Designing a minibinder against a transcriptional repressor from Actinomycetota

The site on this transcriptional repressor from Actinomycetota posed a problem of mixed chemistry. Long, positively charged arginines lay among glycines, alanines and threonines, with few larger hydrophobic side chains to grip. A binder had to accommodate those charges and fit closely against the small residues, while compensating for any water it displaced from polar groups.

The target sequence was: MAETSADTLIAGLRRAGFRITGARRGVCAVLAGAPGAHLTAAEIATRVTADTSTVYRTLEALERIGYVTHVHMGHGPGVYHVAPVHPHHHLVCESCGIAVDVPARALESAVASVTEPHGFIADATHFAIVGRCRTCAGGDR

The starting binder, 73 residues long with two helices joined by a loop, was: MSRKEKLRKEYREKRKEWYKLEGKYSKIFKELKKYGGNPSKKDRKRFKKMFDKLDKENFKVEDEIKALREELQ

Predicted starting complex, target first:
């Protein structure tokens, strides 16, 4: 599994013309140190000792240059993670918040079977499949 | 020593200074990591102050490097 390093994220911000503050270094370090983790801006702000507004601006910049993406977990705040090398769909548990990345091809035929008869081409990069993981769905029994 | 040779020497010295600043950032992050991602409000202010001071120093060095690079073109 290839991990995106903090240095890679920082270099990307520099190439895009951003100055690299300690707060921005911190955001990059948190994202790189938690590969696969989905973090809110508030959670990142706590870890980097920066204002939430500063964190949002850094995440927005990283997203603009393609290194980070965000997903809304049901009705809660958006969560951010390092953008995967390949497009992914997300499965989100609305109870515990776990987010599972699945390959785009795993849903390809199902999505096509719904969209093609309607003359529609889906953009699956900005939505998640929301439900409950097996633990949460079964654990209440 | 030619003007260009002087500028190249200054550039190399400023880049050494810049790399030392990277080490200072690394030290602060190592210290911050000891708090497990949830430092107190007082400690958050202390770290912010440390970063603000270092950012000011770092931006000055970066500006000097940029100016030297432009003169060397």
């Amino acid at each position: 599994m290839a991990e995106t390093s903090a240095d890679t994220l920082i270099a990307g911000l520099r190439r895009a013309g951003f100055r690299i503050t300690g707060a921005r270094r911190g955001v990059c370090a948190v994202l790189a140190g938690a590969p696969g983790a989905h973090l809110t801006a508030a959670e990142i702000a706590t870890r980097v000792t920066a204002d939430t507004s500063t964190v949002y601006r850094t995440l927005e910049a990283l997203e603009r240059i393609g290194y980070v993406t965000h997903v809304h977990m049901g009705h809660g705040p958006g969560v951010y993670h390092v953008a995967p090398v390949h497009p992914h769909h997300h499965l989100v548990c609305e109870s515990c918040g776990i987010a599972v990345d699945v390959p785009a091809r795993a849903l390809e035929s199902a999505v096509a079977s719904v969209t093609e008869p309607h003359g529609f081409i889906a953009d699956a990069t900005h939505f998640a499949i929301v439900g409950r993981c097996r633990t949460c769905a079964g654990g209440d029994r | 020593m030619s003007r260009k040779e002087k500028l190249r020497k200054e550039y190399r010295e400023k880049r050494k200074e810049w790399y030392k600043l990277e080490g200072k950032y690394s030290k602060i992050f190592k210290e911050l990591k000891k708090y497990g991602g949830n430092p107190s409000k007082k400690d958050r202010k202390r770290f912010k102050k440390m970063f603000d001071k270092l950012d000011k120093e770092n931006f000055k060095v970066e500006d000097e490097i940029k100016a030297l690079r432009e003169e060397l073109q």

All structures and outcomes here were computed, with each verdict resting on a score for a predicted interface and none on an experiment.

In the starting model, the binder's first helix laid W18, E22, Y25 and F29 across target R14, G22, R25 and G26, while its L32 reached target T49. From the second helix, F51, D55, F59, E62 and D63 covered the target stretch from R19 to G22, and R44 met the target at T46 and T49. Each variant was made from the best design so far and compared with it.

The first variant, N38P/P39L in the binder's loop, was predicted to bind more tightly. Originally N38 had only grazed target T46, and P39 had only grazed target T49. Now P38 rested against T46, while L39 made a backbone-to-backbone hydrogen bond with it and lay against target R47 and V48. Leucine has the backbone NH that proline lacks, which may have allowed the new bond, although neither mutation was tested alone. Elsewhere, binder F29 gained contact with target A29, binder R44 bonded to the backbone of target V48, and binder K48 took over from L32 in touching target T49. Both mutations were carried forward.

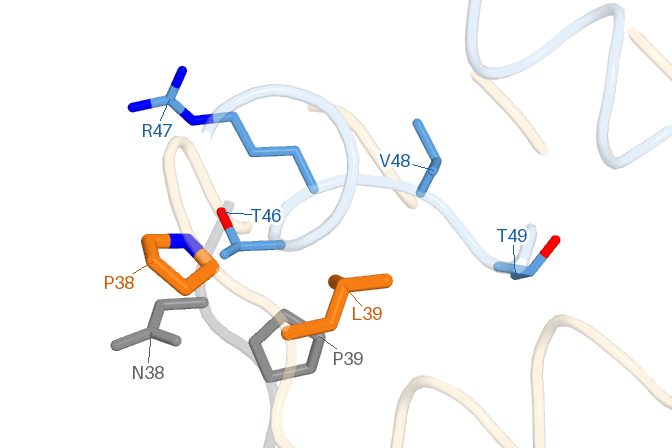
N38P/P39L beside target T46, R47, V48 and T49, with old side chains in gray, new ones in orange and target residues in blue. In every panel, a dashed line is a polar contact in that particular model; some don't hold up in repeat predictions, and the text doesn't count them.

With Y25F, in the first helix, predicted affinity fell. The tyrosine had touched both G22 and R25 of the target, whereas phenylalanine kept only R25. The two differ by a hydroxyl group, so the extra reach or polarity of that group probably helped the ring fit beside the glycine. Y25 stayed.

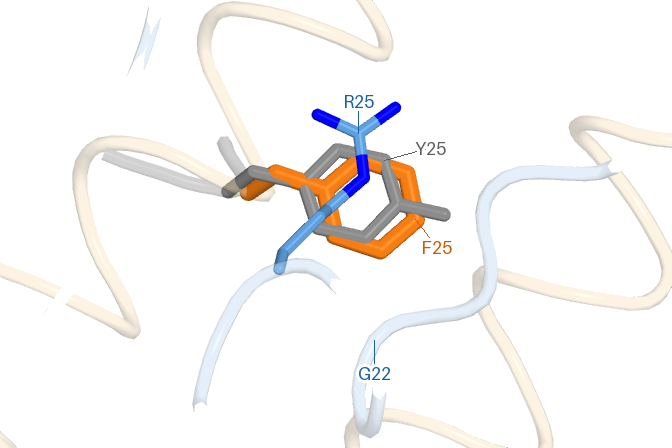
Y25F with target G22 and R25.

F59L, in the second helix, was inferior by the score. Phenylalanine had spanned R19, I20 and T21 in a target loop, but leucine reached only R19. A broad, flat ring seemed to cover this stretch better than a smaller, branched side chain, even though both are hydrophobic.

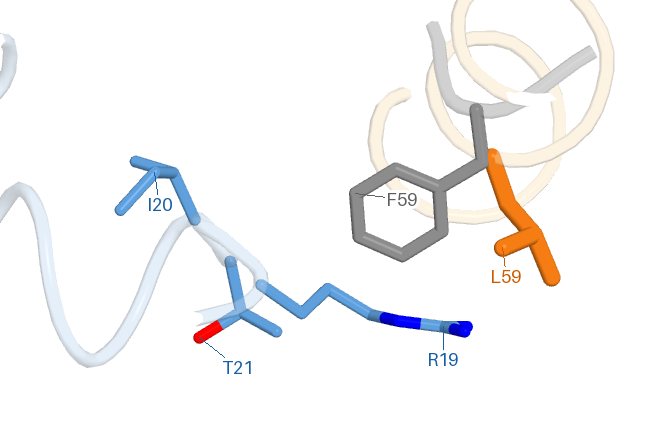
F59L next to target R19, I20 and T21.

E62L, one turn further along the second helix, sharply reduced predicted binding. In the best design so far, E62 formed a salt bridge with target R14, having paired with target R19 in the starting model. With leucine there, the binder could not be placed with confidence, so no new contacts could be read. Losing a negative charge beside these arginines was a plausible cause.

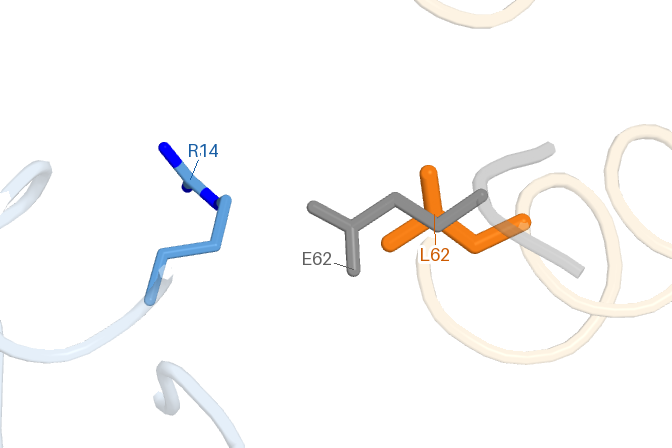
E62L and target R14.

G37L, in the binder's loop, left predicted binding essentially unchanged. Leucine settled against target R47, which the glycine had scarcely reached. However, binder P38 lost its contact with target T46, binder L39 lost its backbone hydrogen bond to the same residue, and binder F29 parted from target A29. The gain and the losses may have cancelled, and the mutation was not kept.

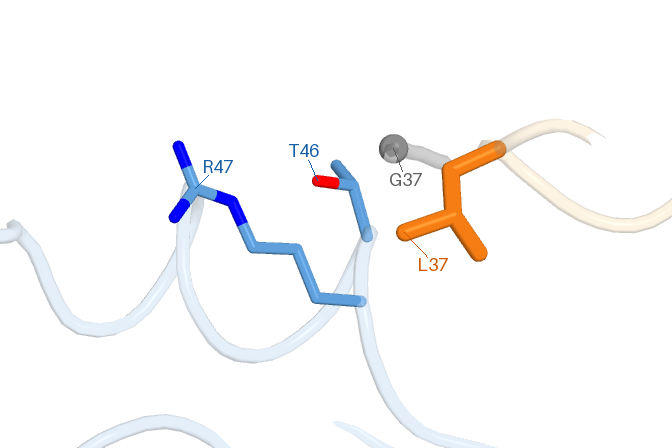
G37L near target T46 and R47.

E22V, in the first helix, was predicted to diminish binding. Glutamate had formed salt bridges with both R14 and R25 of the target, while valine made only glancing contact with R25. Short and uncharged, valine could replace neither the reach nor the charge of glutamate, which likely explained the decline.

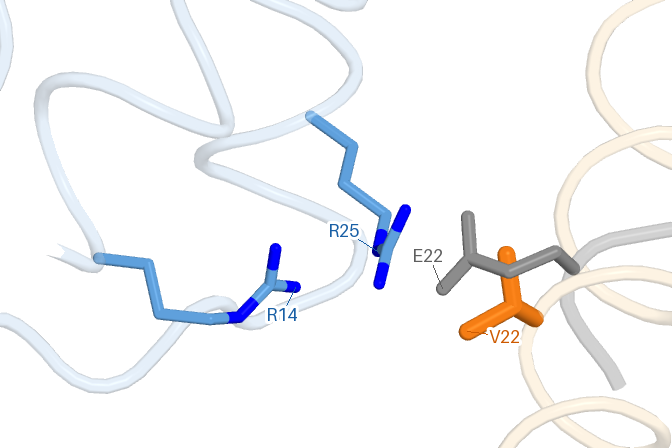
E22V with target R14 and R25.

The double mutation L32F/F51G scored about level with the best design so far. In the first helix, L32 had no consistent partner at this stage, and the larger phenylalanine reached target G26, V30 and V48. In the second helix, glycine gave up the contacts that F51 had made with target G22 and T49. Binder P38 also lost touch with target T46. One ring may have compensated for the removal of the other, but their separate effects were unknown, and neither mutation was adopted.

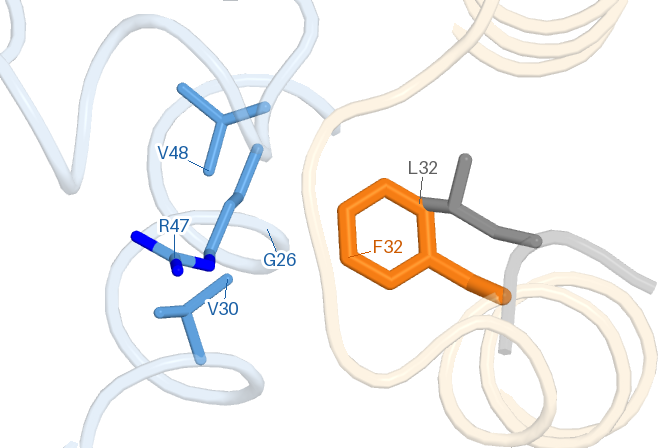
L32F among target G26, V30, R47 and V48.

Predicted affinity fell steeply with D55G, in the second helix. The aspartate had sat against target T21 and hydrogen-bonded to the backbone of target G22, where a target helix begins. Backbone NH groups at the start of a helix lack their usual partners, and a carboxylate suits them well. Glycine removed that side chain and may also have loosened the binder's own helix. The variant had no reliable bound arrangement.

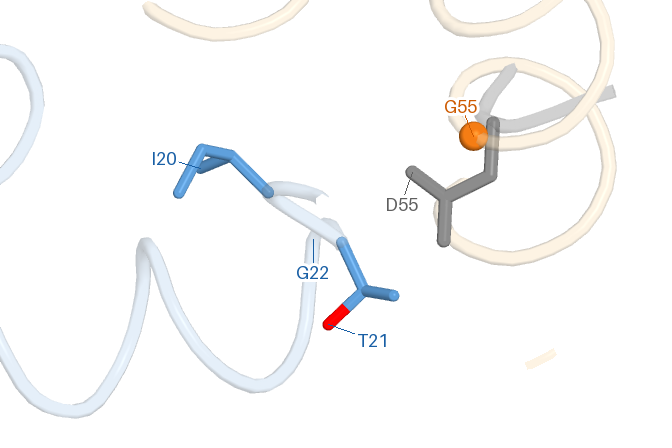
D55G, laid onto the earlier design's pose, with target I20, T21 and G22.

D55Q was likewise predicted to bind far more weakly. Glutamine can form hydrogen bonds and is comfortable in a helix, yet the model could no longer settle on a position for the binder. This suggested that helix flexibility alone did not account for the sensitivity of position 55, and that the contact with target T21 and G22 depended on aspartate's charge, its length or both.

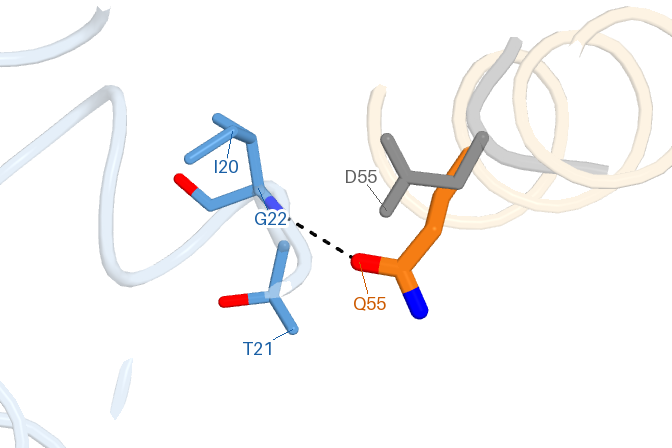
D55Q beside target I20, T21 and G22.

D55E was far inferior by the score as well. Glutamate kept the negative charge and added just one methylene group, but it too gave no trustworthy complex. Charge was therefore not enough. Taken together, the three substitutions suggested that a short side chain had to hold the carboxylate at a particular distance from the backbone of target G22.

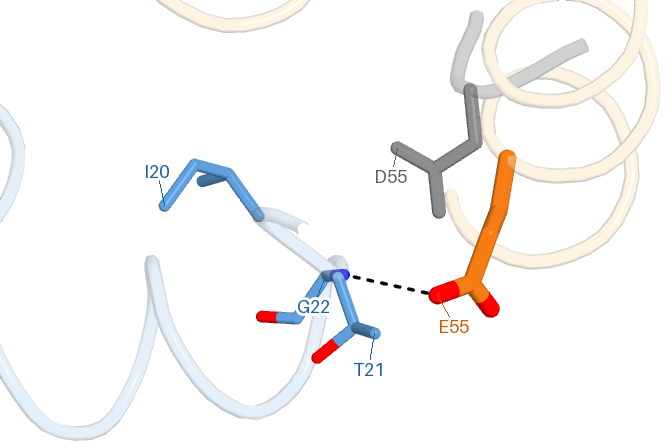
D55E with target I20, T21 and G22.

L39S/F59Y greatly reduced predicted binding and left the binder's placement uncertain. In the loop, serine removed the hydrophobic side chain that had lain against target R47 and V48, although its backbone could in principle still bond to target T46. In the second helix, tyrosine added a hydroxyl to the ring that had covered target R19, I20 and T21. Two separate parts of the interface changed at once, so the loss could not be assigned to either.

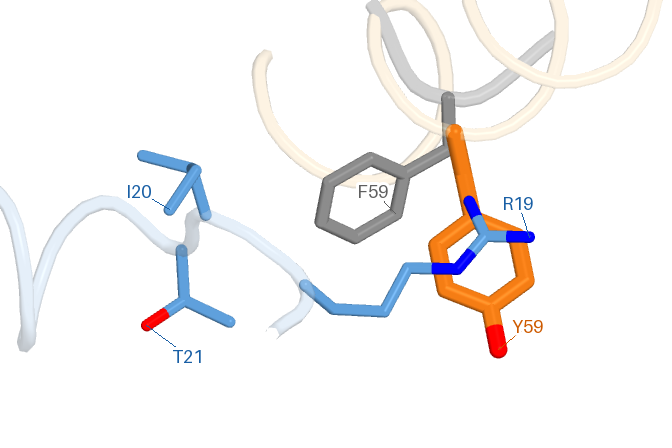
F59Y alongside target R19, I20 and T21.

For R44Q/F59I, both in the second helix, predicted affinity again fell a long way. R44 had hydrogen-bonded to the backbone of target A45 and V48, and F59 had covered the target loop from R19 to T21. Glutamine is shorter than arginine and neutral, while isoleucine lacks the flat face of phenylalanine. No dependable structure showed what became of these contacts. The earlier F59L result made the missing ring a reasonable suspect, but R44Q could also have contributed.

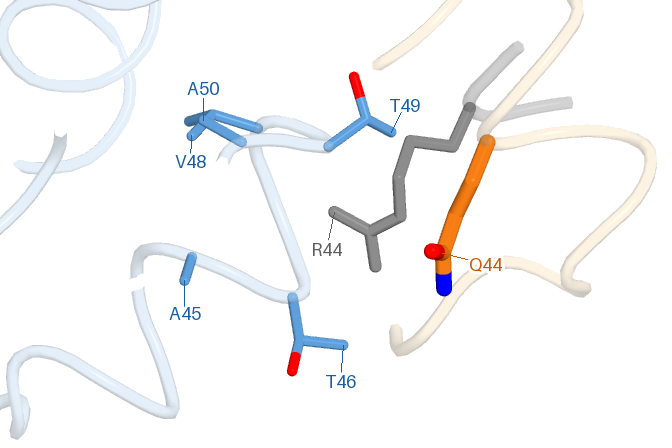
R44Q near target A45, T46, V48, T49 and A50.

R44K on its own improved predicted binding. Lysine retained the hydrogen bond to the backbone of target A45, gave up the one to target V48, and leaned against target T46. It preserved the positive charge that suits backbone carbonyls near the end of a helix, and its smaller tip may have fitted more easily, though the contacts alone did not explain why the exchange helped. This variant, which also carried N38P/P39L, became the best design so far.

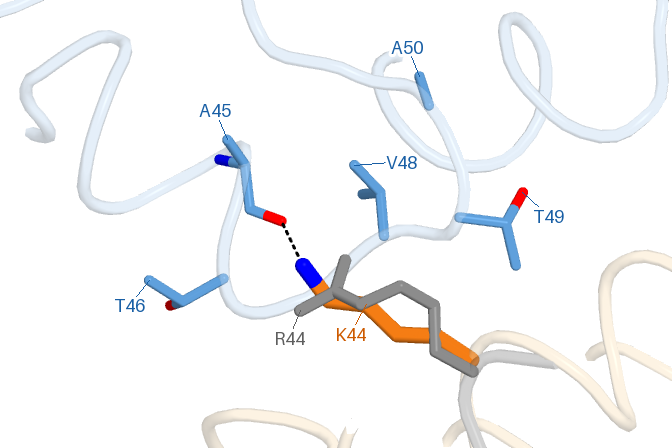
R44K with target A45, T46, V48, T49 and A50.

K48R, a turn along the same helix, made no appreciable difference to predicted affinity. Lysine had only brushed target T49 in the best design so far, and arginine made fuller contact with it. The charge was the same and the closer contact apparently added little, so K48 was retained.

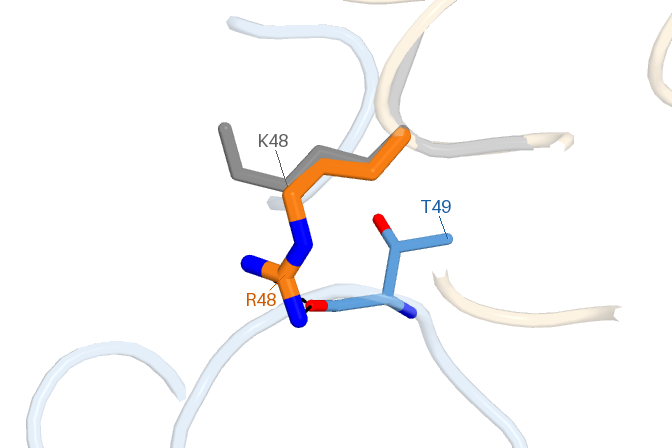
K48R and target T49.

Y25F/D55F was predicted to diminish binding severely, and no convincing bound structure emerged. The variant removed the hydroxyl from Y25, which had lain against target G22 and R25. It also put a bulky nonpolar ring in place of the aspartate that had bonded to the backbone of target G22. Y25F alone had caused a smaller decline in an earlier design, and every other replacement of D55 had been very costly, so D55F probably accounted for much of the loss.

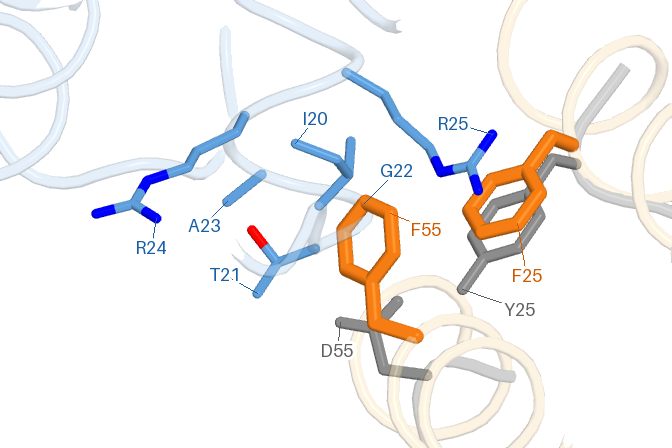
Y25F/D55F, laid onto the earlier design's pose, with target I20, T21, G22, A23, R24 and R25.

With F29L, in the first helix, predicted affinity rose. Phenylalanine had contacted target R25, G26 and A29. Leucine kept R25 and A29 but no longer touched G26, and binder K33 now reached target A29 as well. The smaller side chain may have let the binder's helix sit more comfortably against this glycine- and alanine-bearing face of the target. The same substitution had been unfavorable at binder position 59, a reminder that the value of a ring depends on the surface opposite it. F29L was carried forward.

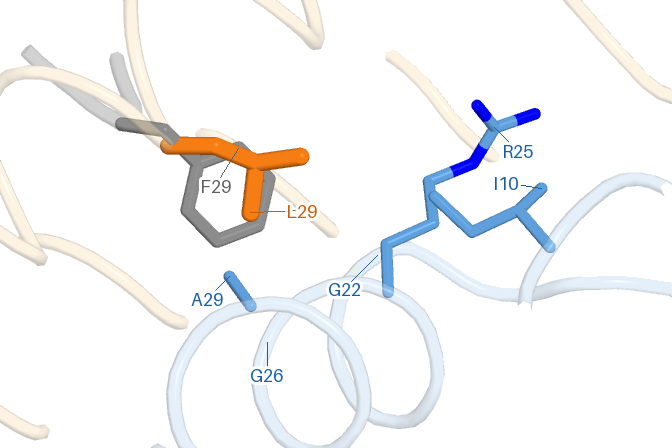
F29L among target I10, G22, R25, G26 and A29.

Predicted binding was effectively unchanged by Y19R, in the binder's first helix. Neither the tyrosine nor the arginine made any lasting contact with the target, which was consistent with so large a chemical change mattering so little. The mutation was not kept.

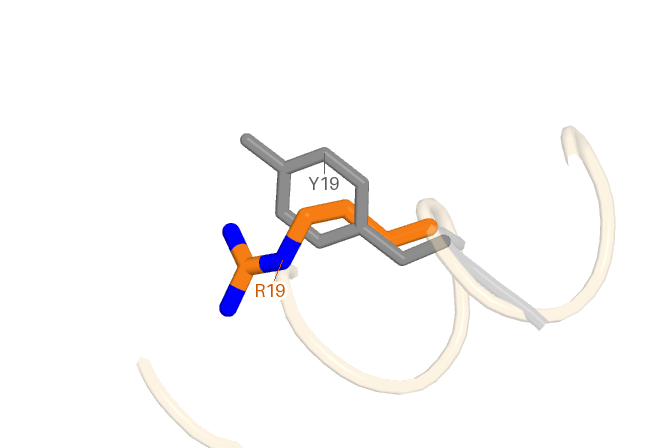
Y19R, with no target residue close enough to be drawn.

The best design overall combined F29L/N38P/P39L/R44K. It was far superior to the starting design by the score, and its interface was predicted with confidence.

Its sequence was: MSRKEKLRKEYREKRKEWYKLEGKYSKILKELKKYGGPLSKKDKKRFKKMFDKLDKENFKVEDEIKALREELQ

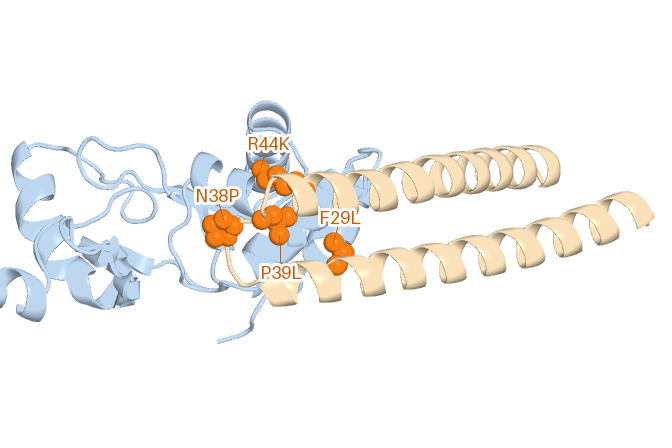
The whole final complex, with the target in pale blue, the binder in pale orange and the side chains changed by F29L/N38P/P39L/R44K as orange spheres.

The predictions favored a binder that met this target's backbone and arginines with well-placed polar groups. The clearest preference was for aspartate at binder position 55, against target T21 and the backbone of G22, where even glutamate was no substitute. Glutamate was preferred at binder position 22, which paired with target R14 and R25, and at position 62, although the salt bridge from E62 was absent in the final model. Binder W18 and D63 also met target R14 and R19 respectively, but were never varied.

For packing, the predictions favored tyrosine at binder position 25, phenylalanine at 59 and the smaller leucine at 29. Against the target stretch from A45 to V48, they favored the binder's P38 and L39 as a pair, with lysine at 44. The changes to avoid were replacing D55, exchanging the arginine-facing glutamates for hydrophobic residues, and removing the hydroxyl of Y25 or the ring of F59. Larger side chains at binder positions 37 and 48 made fuller local contact without raising predicted affinity, so fit and chemistry appeared to matter more than added bulk.